Target, a DUF2258 domain-containing protein from Nitrososphaerota: MPKLQTGTVIVGYYATKIRRALFAQNRELLKTGQLEASEVARAAGELNQKLYTALVEKLVLSKGDIVRVEIEYTVENSKIIWNFDSLKVGVYRRVDPDTVEAALKAIRQEKLQVEANG

Starting nanobody (VHH): QVQLQQSGGGLVQAGGSLRLSCAASGRTFSDDPMGWFRQAPGKEREFVGGIEDVGGYTTYADSVRGRFTISRDDAKATVYLQMNSLKPEDTAVYYCATPRPFHSYIYDGRHLIWGQGTQVTVSS

Co-folded model of the target and the binder:
């Protein structure tokens, strides 16, 4: 059973990665005319729209957050049919860069304080 | 943000040819599919054709299949619409489009960034 996997990607790129992977996985069927390019695009759009709802609208992820997507599908009668029961999504939120910098600033301020007292 | 700058429209006799250009500026071009739409007076904007970012795959509306050809030049960040065997019914404002961030589907006219539009007029 064919499986689409993105690996680790930033949220800003998941839709492109899925589209490109789906075209690449079905290159032979596209070459022989057993699948039309419009059907591959439709299927990628279907999955990407559902993921948009989950990742962007519900989870409110930013473009710099990390996602991994994995889903199985079949190709039947020149149609791509997703098995949504097989959908697995890993989600990794970034710590805000300003929060990280604030923590680093505390380290820098402690060093300056030690030098001034010394 | 991507900005789409169109060129190449004008007046042409029925049976003639015209080539439209759509140049992207600002952000990255090569990762996005591109589409062409048109809107005739008093009608809704309709899909004309599209080209994927990978493999050069194209899709066309039935009304233009065999007469219009889409190509892209990633080095120039430009997509082209070659229109041959033009008919008065092809008279419209033509728009190029590409998906907004997080989106990837160009065929239904939703969630797209649009060019400014180019008038094409086909005289009988």
């Amino acid at each position: 059973m064919p499986k689409l996997q993105t690996g680790t990607v930033i949220v800003g790129y998941y839709a492109t990665k899925i589209r490109r992977a789906l075209f690449a996985q079905n290159r032979e069927l596209l070459k022989t005319g057993q699948l039309e390019a419009s059907e591959v695009a439709r299927a990628a759009g279907e999955l990407n729209q559902k993921l948009y709802t989950a990742l962007v609208e519900k989870l409110v992820l930013s473009k710099g957050d990390i996602v991994r997507v994995e889903i199985e599908y079949t190709v039947e009668n020149s149609k791509i049919i997703w098995n949504f029961d097989s959908l697995k999504v890993g989600v990794y939120r970034r710590v805000d860069p300003d929060t990280v910098e604030a923590a680093l600033k505390a380290i820098r301020q402690e060093k300056l304080q030690v030098e001034a007292n010394g | 943000q991507v900005q789409l700058q169109q060129s190449g429209g004008g007046l042409v006799q029925a049976g003639g040819s015209l080539r439209l250009s759509c140049a992207a500026s600002g952000r990255t071009f090569s990762d996005d599919p591109m589409g062409w739409f048109r809107q005739a007076p008093g009608k809704e904007r309709e899909f004309v054709g599209g080209i994927e970012d990978v493999g050069g795959y194209t899709t066309y509306a039935d009304s233009v299949r065999g007469r219009f050809t889409i190509s892209r030049d990633d080095a120039k960040a430009t997509v082209y619409l070659q229109m041959n065997s033009l008919k008065p019914e092809d008279t419209a404002v033509y728009y190029c489009a590409t998906p907004r961030p997080f989106h990837s589907y160009i065929y239904d006219g939703r969630h797209l960034i649009w060019g400014q539009g180019t008038q094409v007029t086909v005289s009988s």

The site was mostly helical. The binder's CDR1 and CDR2 met target residues R19 and R20, with CDR2 extending to F23 and L30, while CDR3 covered the target from V11 and Y52 across to A41 and R42. All structures and binding effects described here came from computation, not experiment. Numbering runs sequentially along each chain and follows no antibody scheme. Each mutant was compared with the reference, the best design up to that point.

D31Y, in CDR1, underperformed the starting design in silico. D31 had rested against target Y13 and formed a salt bridge with R20 and a backbone hydrogen bond to R19. With tyrosine, the binder could not be placed reliably, perhaps because a bulky ring had replaced an acid beside arginines.

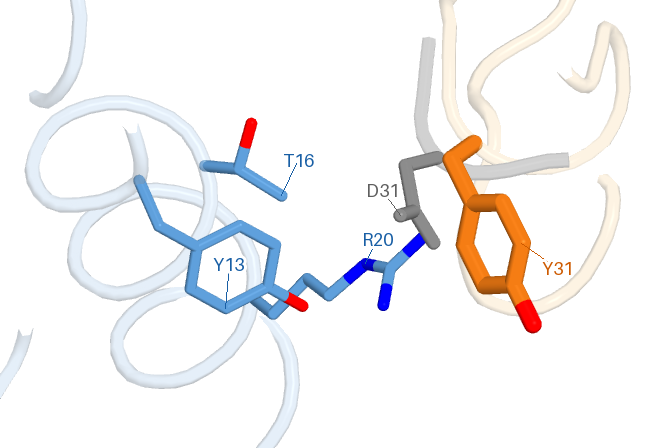
D31Y, with the old side chain in gray, the new one in orange and target residues Y13, T16 and R20 in blue. Here and below, any dashes link polar atoms that lie close in one sampled model; some don't hold up in repeat predictions, and the text doesn't count them.

D31L was expected to make little difference and was not kept. Leucine only grazed target R20, and binder S30 lost its backbone hydrogen bond to that arginine. Binder D32, however, gained a salt bridge with target R19, which may have offset part of the loss.

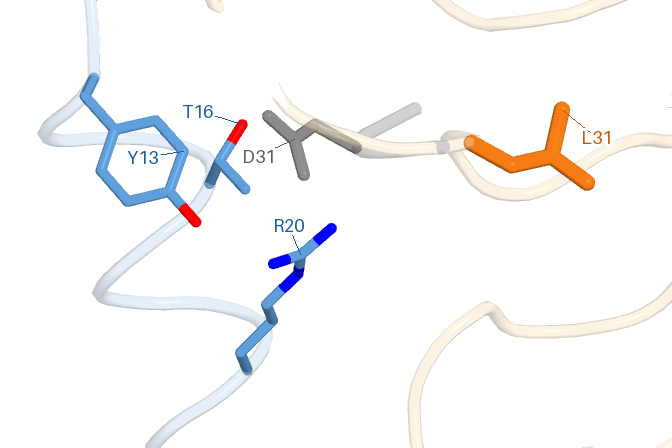
D31L beside target Y13, T16 and R20.

In CDR3, S104V was expected to hurt badly. The serine had lain against target R19 and hydrogen-bonded to N48, whereas the valine mutant yielded no dependable complex. Its branched side chain may have been too large for the space.

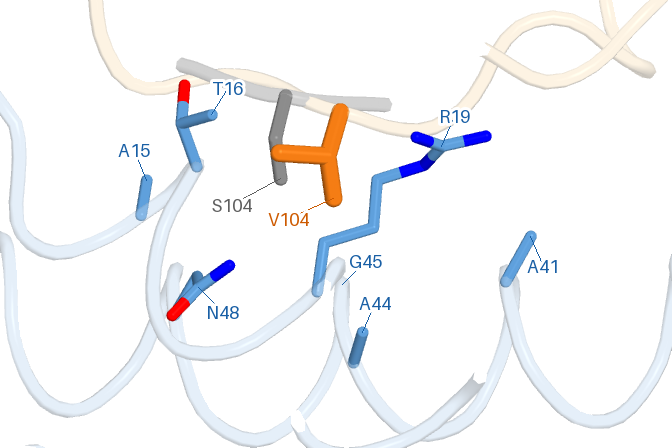
S104V among target residues including R19, A41, G45 and N48.

The D31F mutant underperformed in silico. Like tyrosine, phenylalanine removed the charge that had paired with target R20 and left the binder's placement uncertain. Since leucine had been tolerated, ring bulk seemed a likelier cause than charge loss alone.

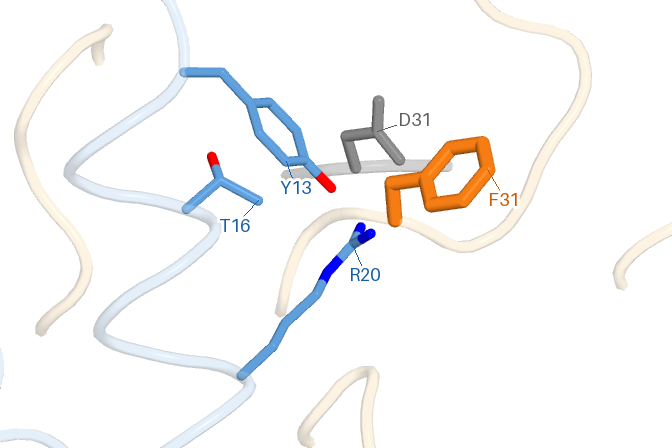
D31F with target Y13, T16 and R20.

D31E outperformed the starting design in silico and became the reference. Glutamate retained the contact with target Y13 and the backbone hydrogen bond to R19, and added a hydrogen bond to Y13. Its longer reach apparently outweighed losing both the salt bridge to R20 and binder S30's bond to that residue.

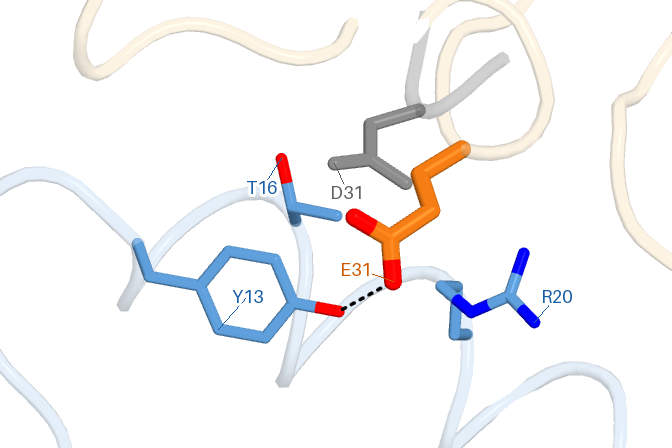
D31E next to target Y13, T16 and R20.

On that background, F102S in CDR3 was expected to hurt. The phenylalanine had touched target V11, G12, Y14, Y52, V56 and K63, but serine reached only Y52. A small polar group probably left too much of this largely hydrophobic patch uncovered.

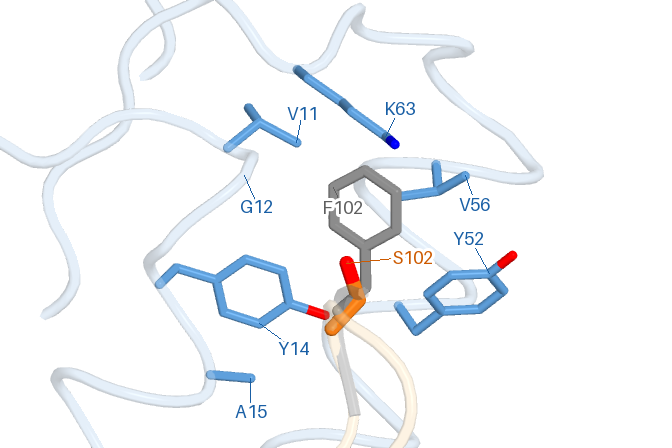
F102S amid target residues including V11, Y14, Y52 and V56.

With E31N, the binder underperformed the reference in silico. The shorter, neutral asparagine gave up the hydrogen bonds to target Y13 and R19 and merely brushed R20. Binder D32 again formed a salt bridge with R19, which apparently could not replace what glutamate had supplied.

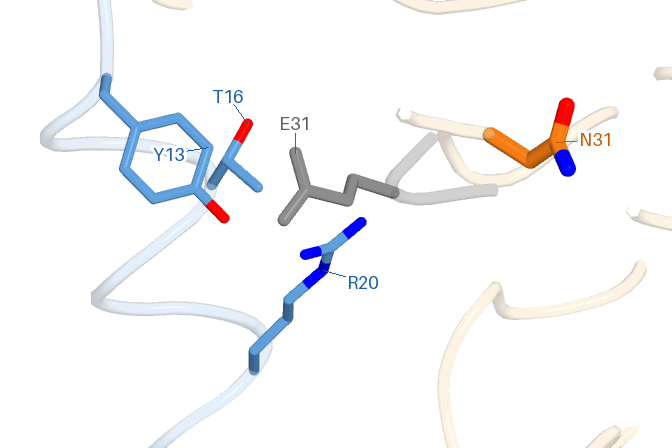
E31N near target Y13, T16 and R20.

P33M, in CDR1, underperformed by a wide margin in silico. Proline had sat against target R19, and with methionine no trustworthy binding arrangement emerged. The compact, rigid ring may have held the loop in a shape that a long, flexible residue could not maintain.

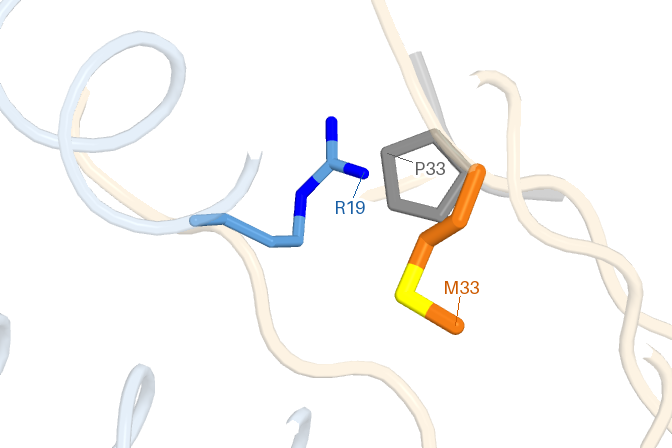
P33M beside target R19.

The CDR2 change Y57F was expected to help and was carried forward, making D31E+Y57F the reference. Tyrosine had contacted target F23, L30 and A37; phenylalanine lay against R27, L30 and K31. Without its hydroxyl, the ring may have better suited the leucine and the nonpolar stems of the two basic residues. Elsewhere, binder V54 gained target A24, binder F102 exchanged K63 for A15, and binder S104 lost its hydrogen bond to N48, so the benefit need not have been purely local.

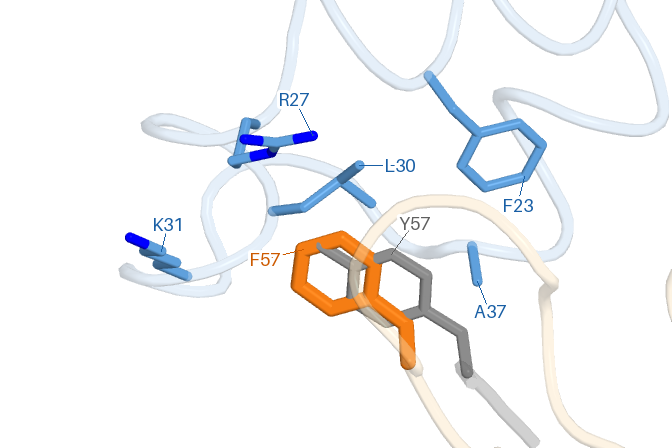
Y57F with target F23, R27, L30, K31 and A37.

F102Y outperformed that design in silico, and the reference became D31E+Y57F+F102Y. The ring stayed against target Y14, A15 and Y52 but no longer met V11, G12 or V56. No new hydrogen bond appeared, and the contacts did not explain the gain.

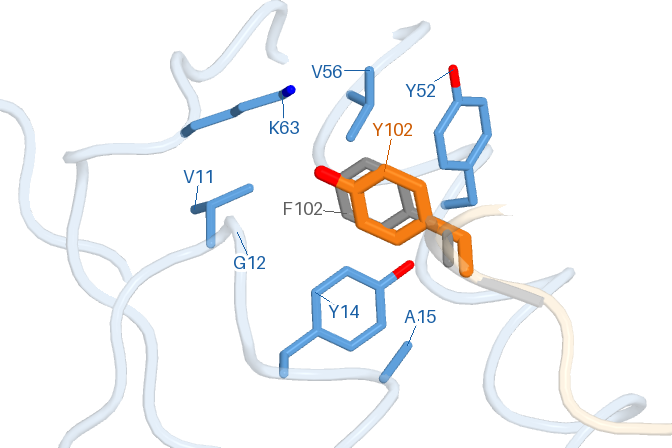
F102Y among target residues including V11, Y14, A15 and Y52.

F57G was expected to hurt severely. Glycine made no lasting contact where the ring had covered target R27, L30 and K31. CDR3 contacts also shifted: binder Y102 traded target A15 for V11 and V56, S104 regained its bond to N48, and Y107 lost A37. The gains apparently fell well short of replacing the ring, and glycine may also have loosened CDR2.

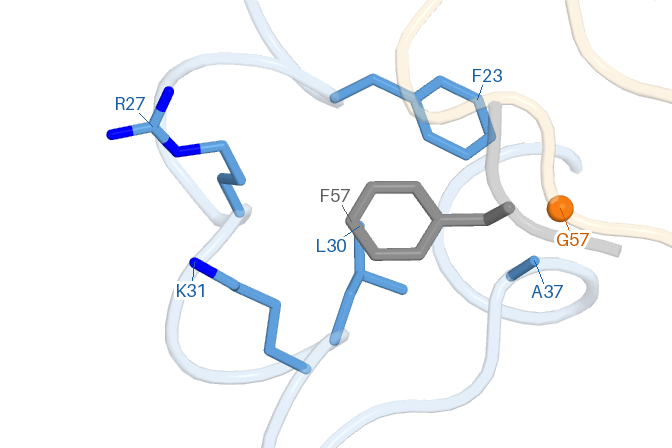
F57G facing target F23, R27, L30, K31 and A37.

Also in CDR2, E52I underperformed heavily in silico. E52 had leaned on target F23 in the reference and had formed a salt bridge with R19 in the starting design. The isoleucine mutant could not be positioned with confidence. An acid may suit this arginine-rich neighbourhood better than a branched hydrophobic residue does.

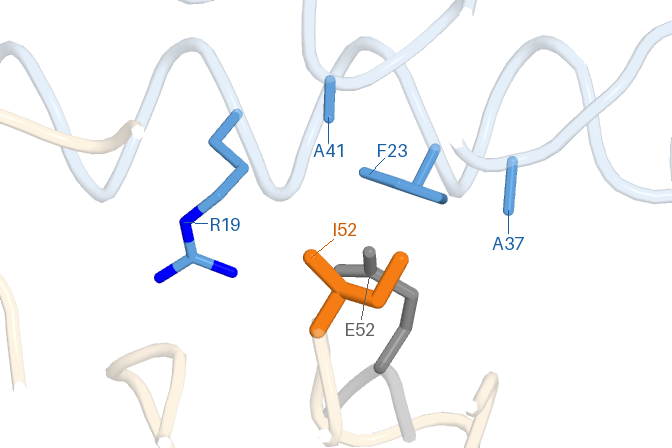
E52I near target R19, F23, A37 and A41.

Y107F, in CDR3, was expected to hurt a great deal. The ring's contacts moved from target A37 and S38 to S38 and A41. Binder D53 and F57 gained contacts with target R20 and F23 respectively, and binder Y102 swapped A15 for V11. No hydrogen bond had been seen for the missing hydroxyl, so the size of the penalty remained unexplained.

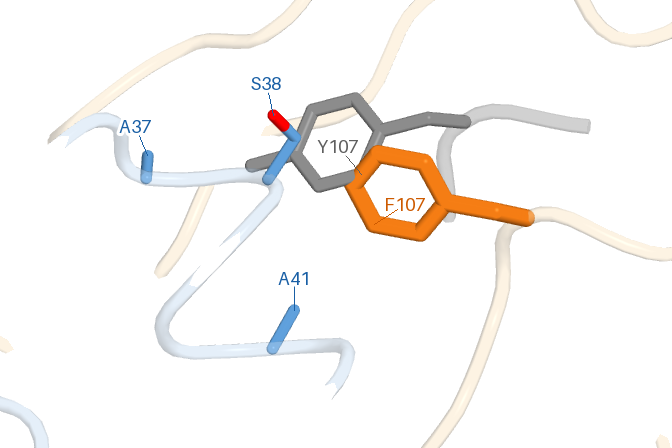
Y107F alongside target A37, S38 and A41.

The Y102L mutant underperformed in silico. Leucine preserved the contacts with target Y14, A15 and Y52 and even added G12. Reaching the same residues was evidently not enough, and a flat aromatic ring may fit better against the target's tyrosines.

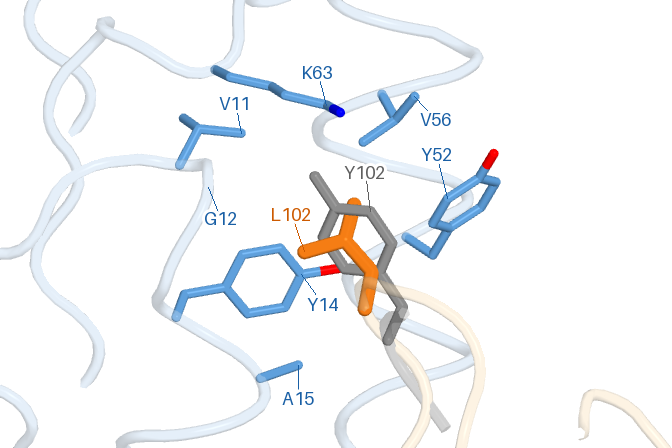
Y102L with target residues including G12, Y14, A15 and Y52.

Back in CDR1, E31Y was expected to hurt. Glutamate had touched target Y13 and R20, with a hydrogen bond to Y13 and a backbone bond to R19. Tyrosine kept only a glancing contact with R20, consistent with the earlier aromatic changes at this position.

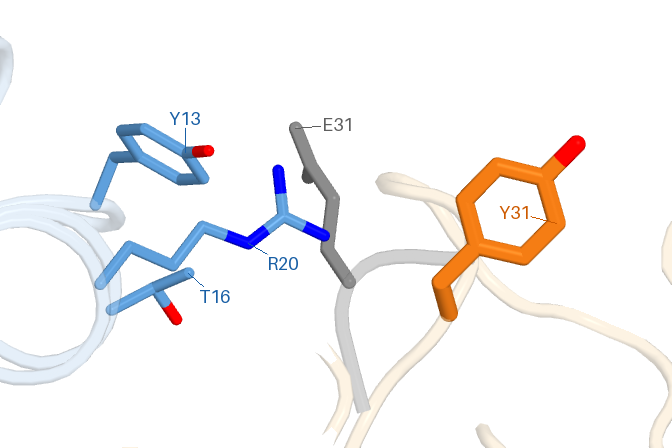
E31Y beside target Y13, T16 and R20.

P33R markedly underperformed the reference in silico. Arginine still touched target R19 but brought a positive charge close to it, and binder Y107 lost target A37. Repulsion probably contributed, although the similar result with neutral methionine suggested that losing proline was costly in itself.

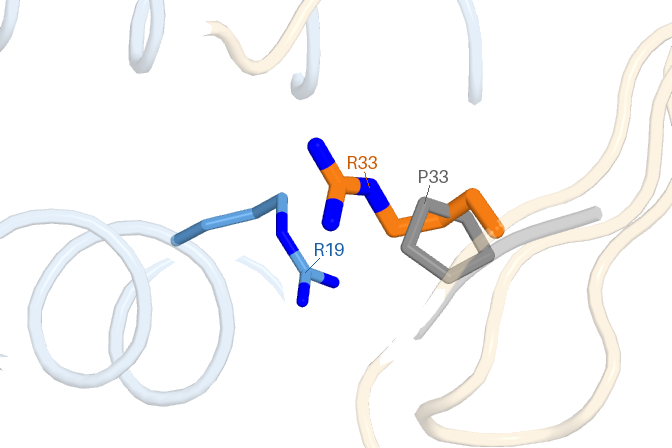
P33R next to target R19.

S104G was expected to help and was kept. In the reference, serine had contacted target R19 and hydrogen-bonded to the backbone of A41 and G45. Glycine only skimmed R19 and A41, but binder Y102 gained a hydrogen bond to the backbone of target V11. Together with the valine result, this suggested a tight spot where removing the side chain let CDR3 settle more favorably.

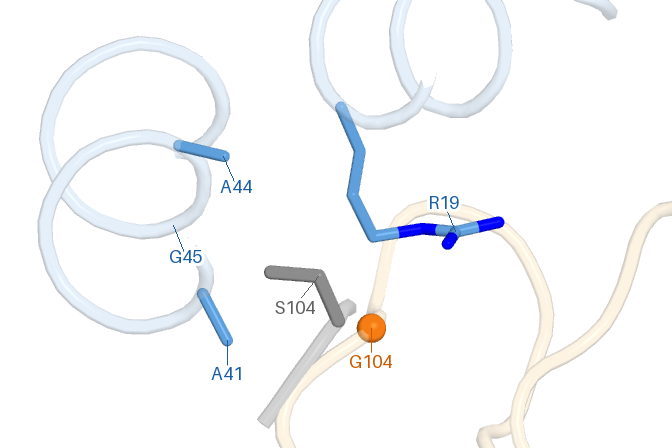
S104G with target R19, A41, A44 and G45.

The best design overall, D31E+Y57F+F102Y+S104G, far outperformed the starting nanobody in silico and had a confidently predicted interface. Its sequence was: QVQLQQSGGGLVQAGGSLRLSCAASGRTFSEDPMGWFRQAPGKEREFVGGIEDVGGFTTYADSVRGRFTISRDDAKATVYLQMNSLKPEDTAVYYCATPRPYHGYIYDGRHLIWGQGTQVTVSS

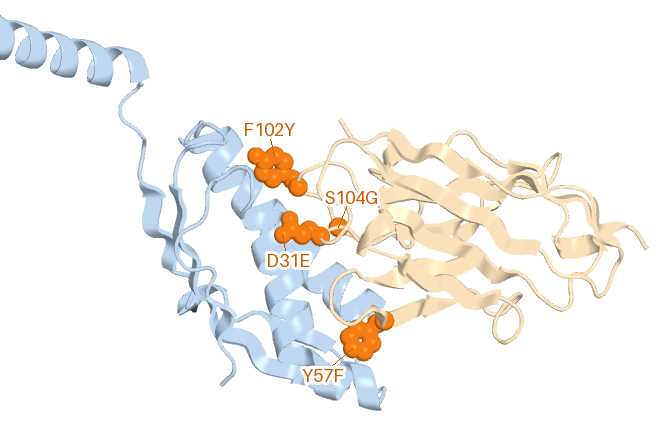
The whole final complex, with the target in pale blue, the binder in pale orange and the side chains that differ from the start as orange spheres.

Around target R19 and R20, the predictions favored an acidic binder surface: E31, long enough to hydrogen-bond to target Y13, and E52 beside target F23, with the compact P33 against R19. Binder D53 formed salt bridges with both arginines, though it was never varied, and neither were the contacting residues S30, V54 and Y105. Elsewhere they favored particular aromatic rings: F57 against target R27, L30 and K31, Y102 against Y14, A15 and Y52 with a bond to the V11 backbone, and Y107 against A37 and S38. At binder position 104, glycine did best of the residues tried.

The predictions argued against aromatic rings or asparagine at binder position 31, long or positive side chains at 33, isoleucine at 52, valine at 104, and removing the ring at 57 or 102. Phenylalanine and tyrosine were not interchangeable: predicted binding was better without the hydroxyl at 57 and with it at 102 and 107.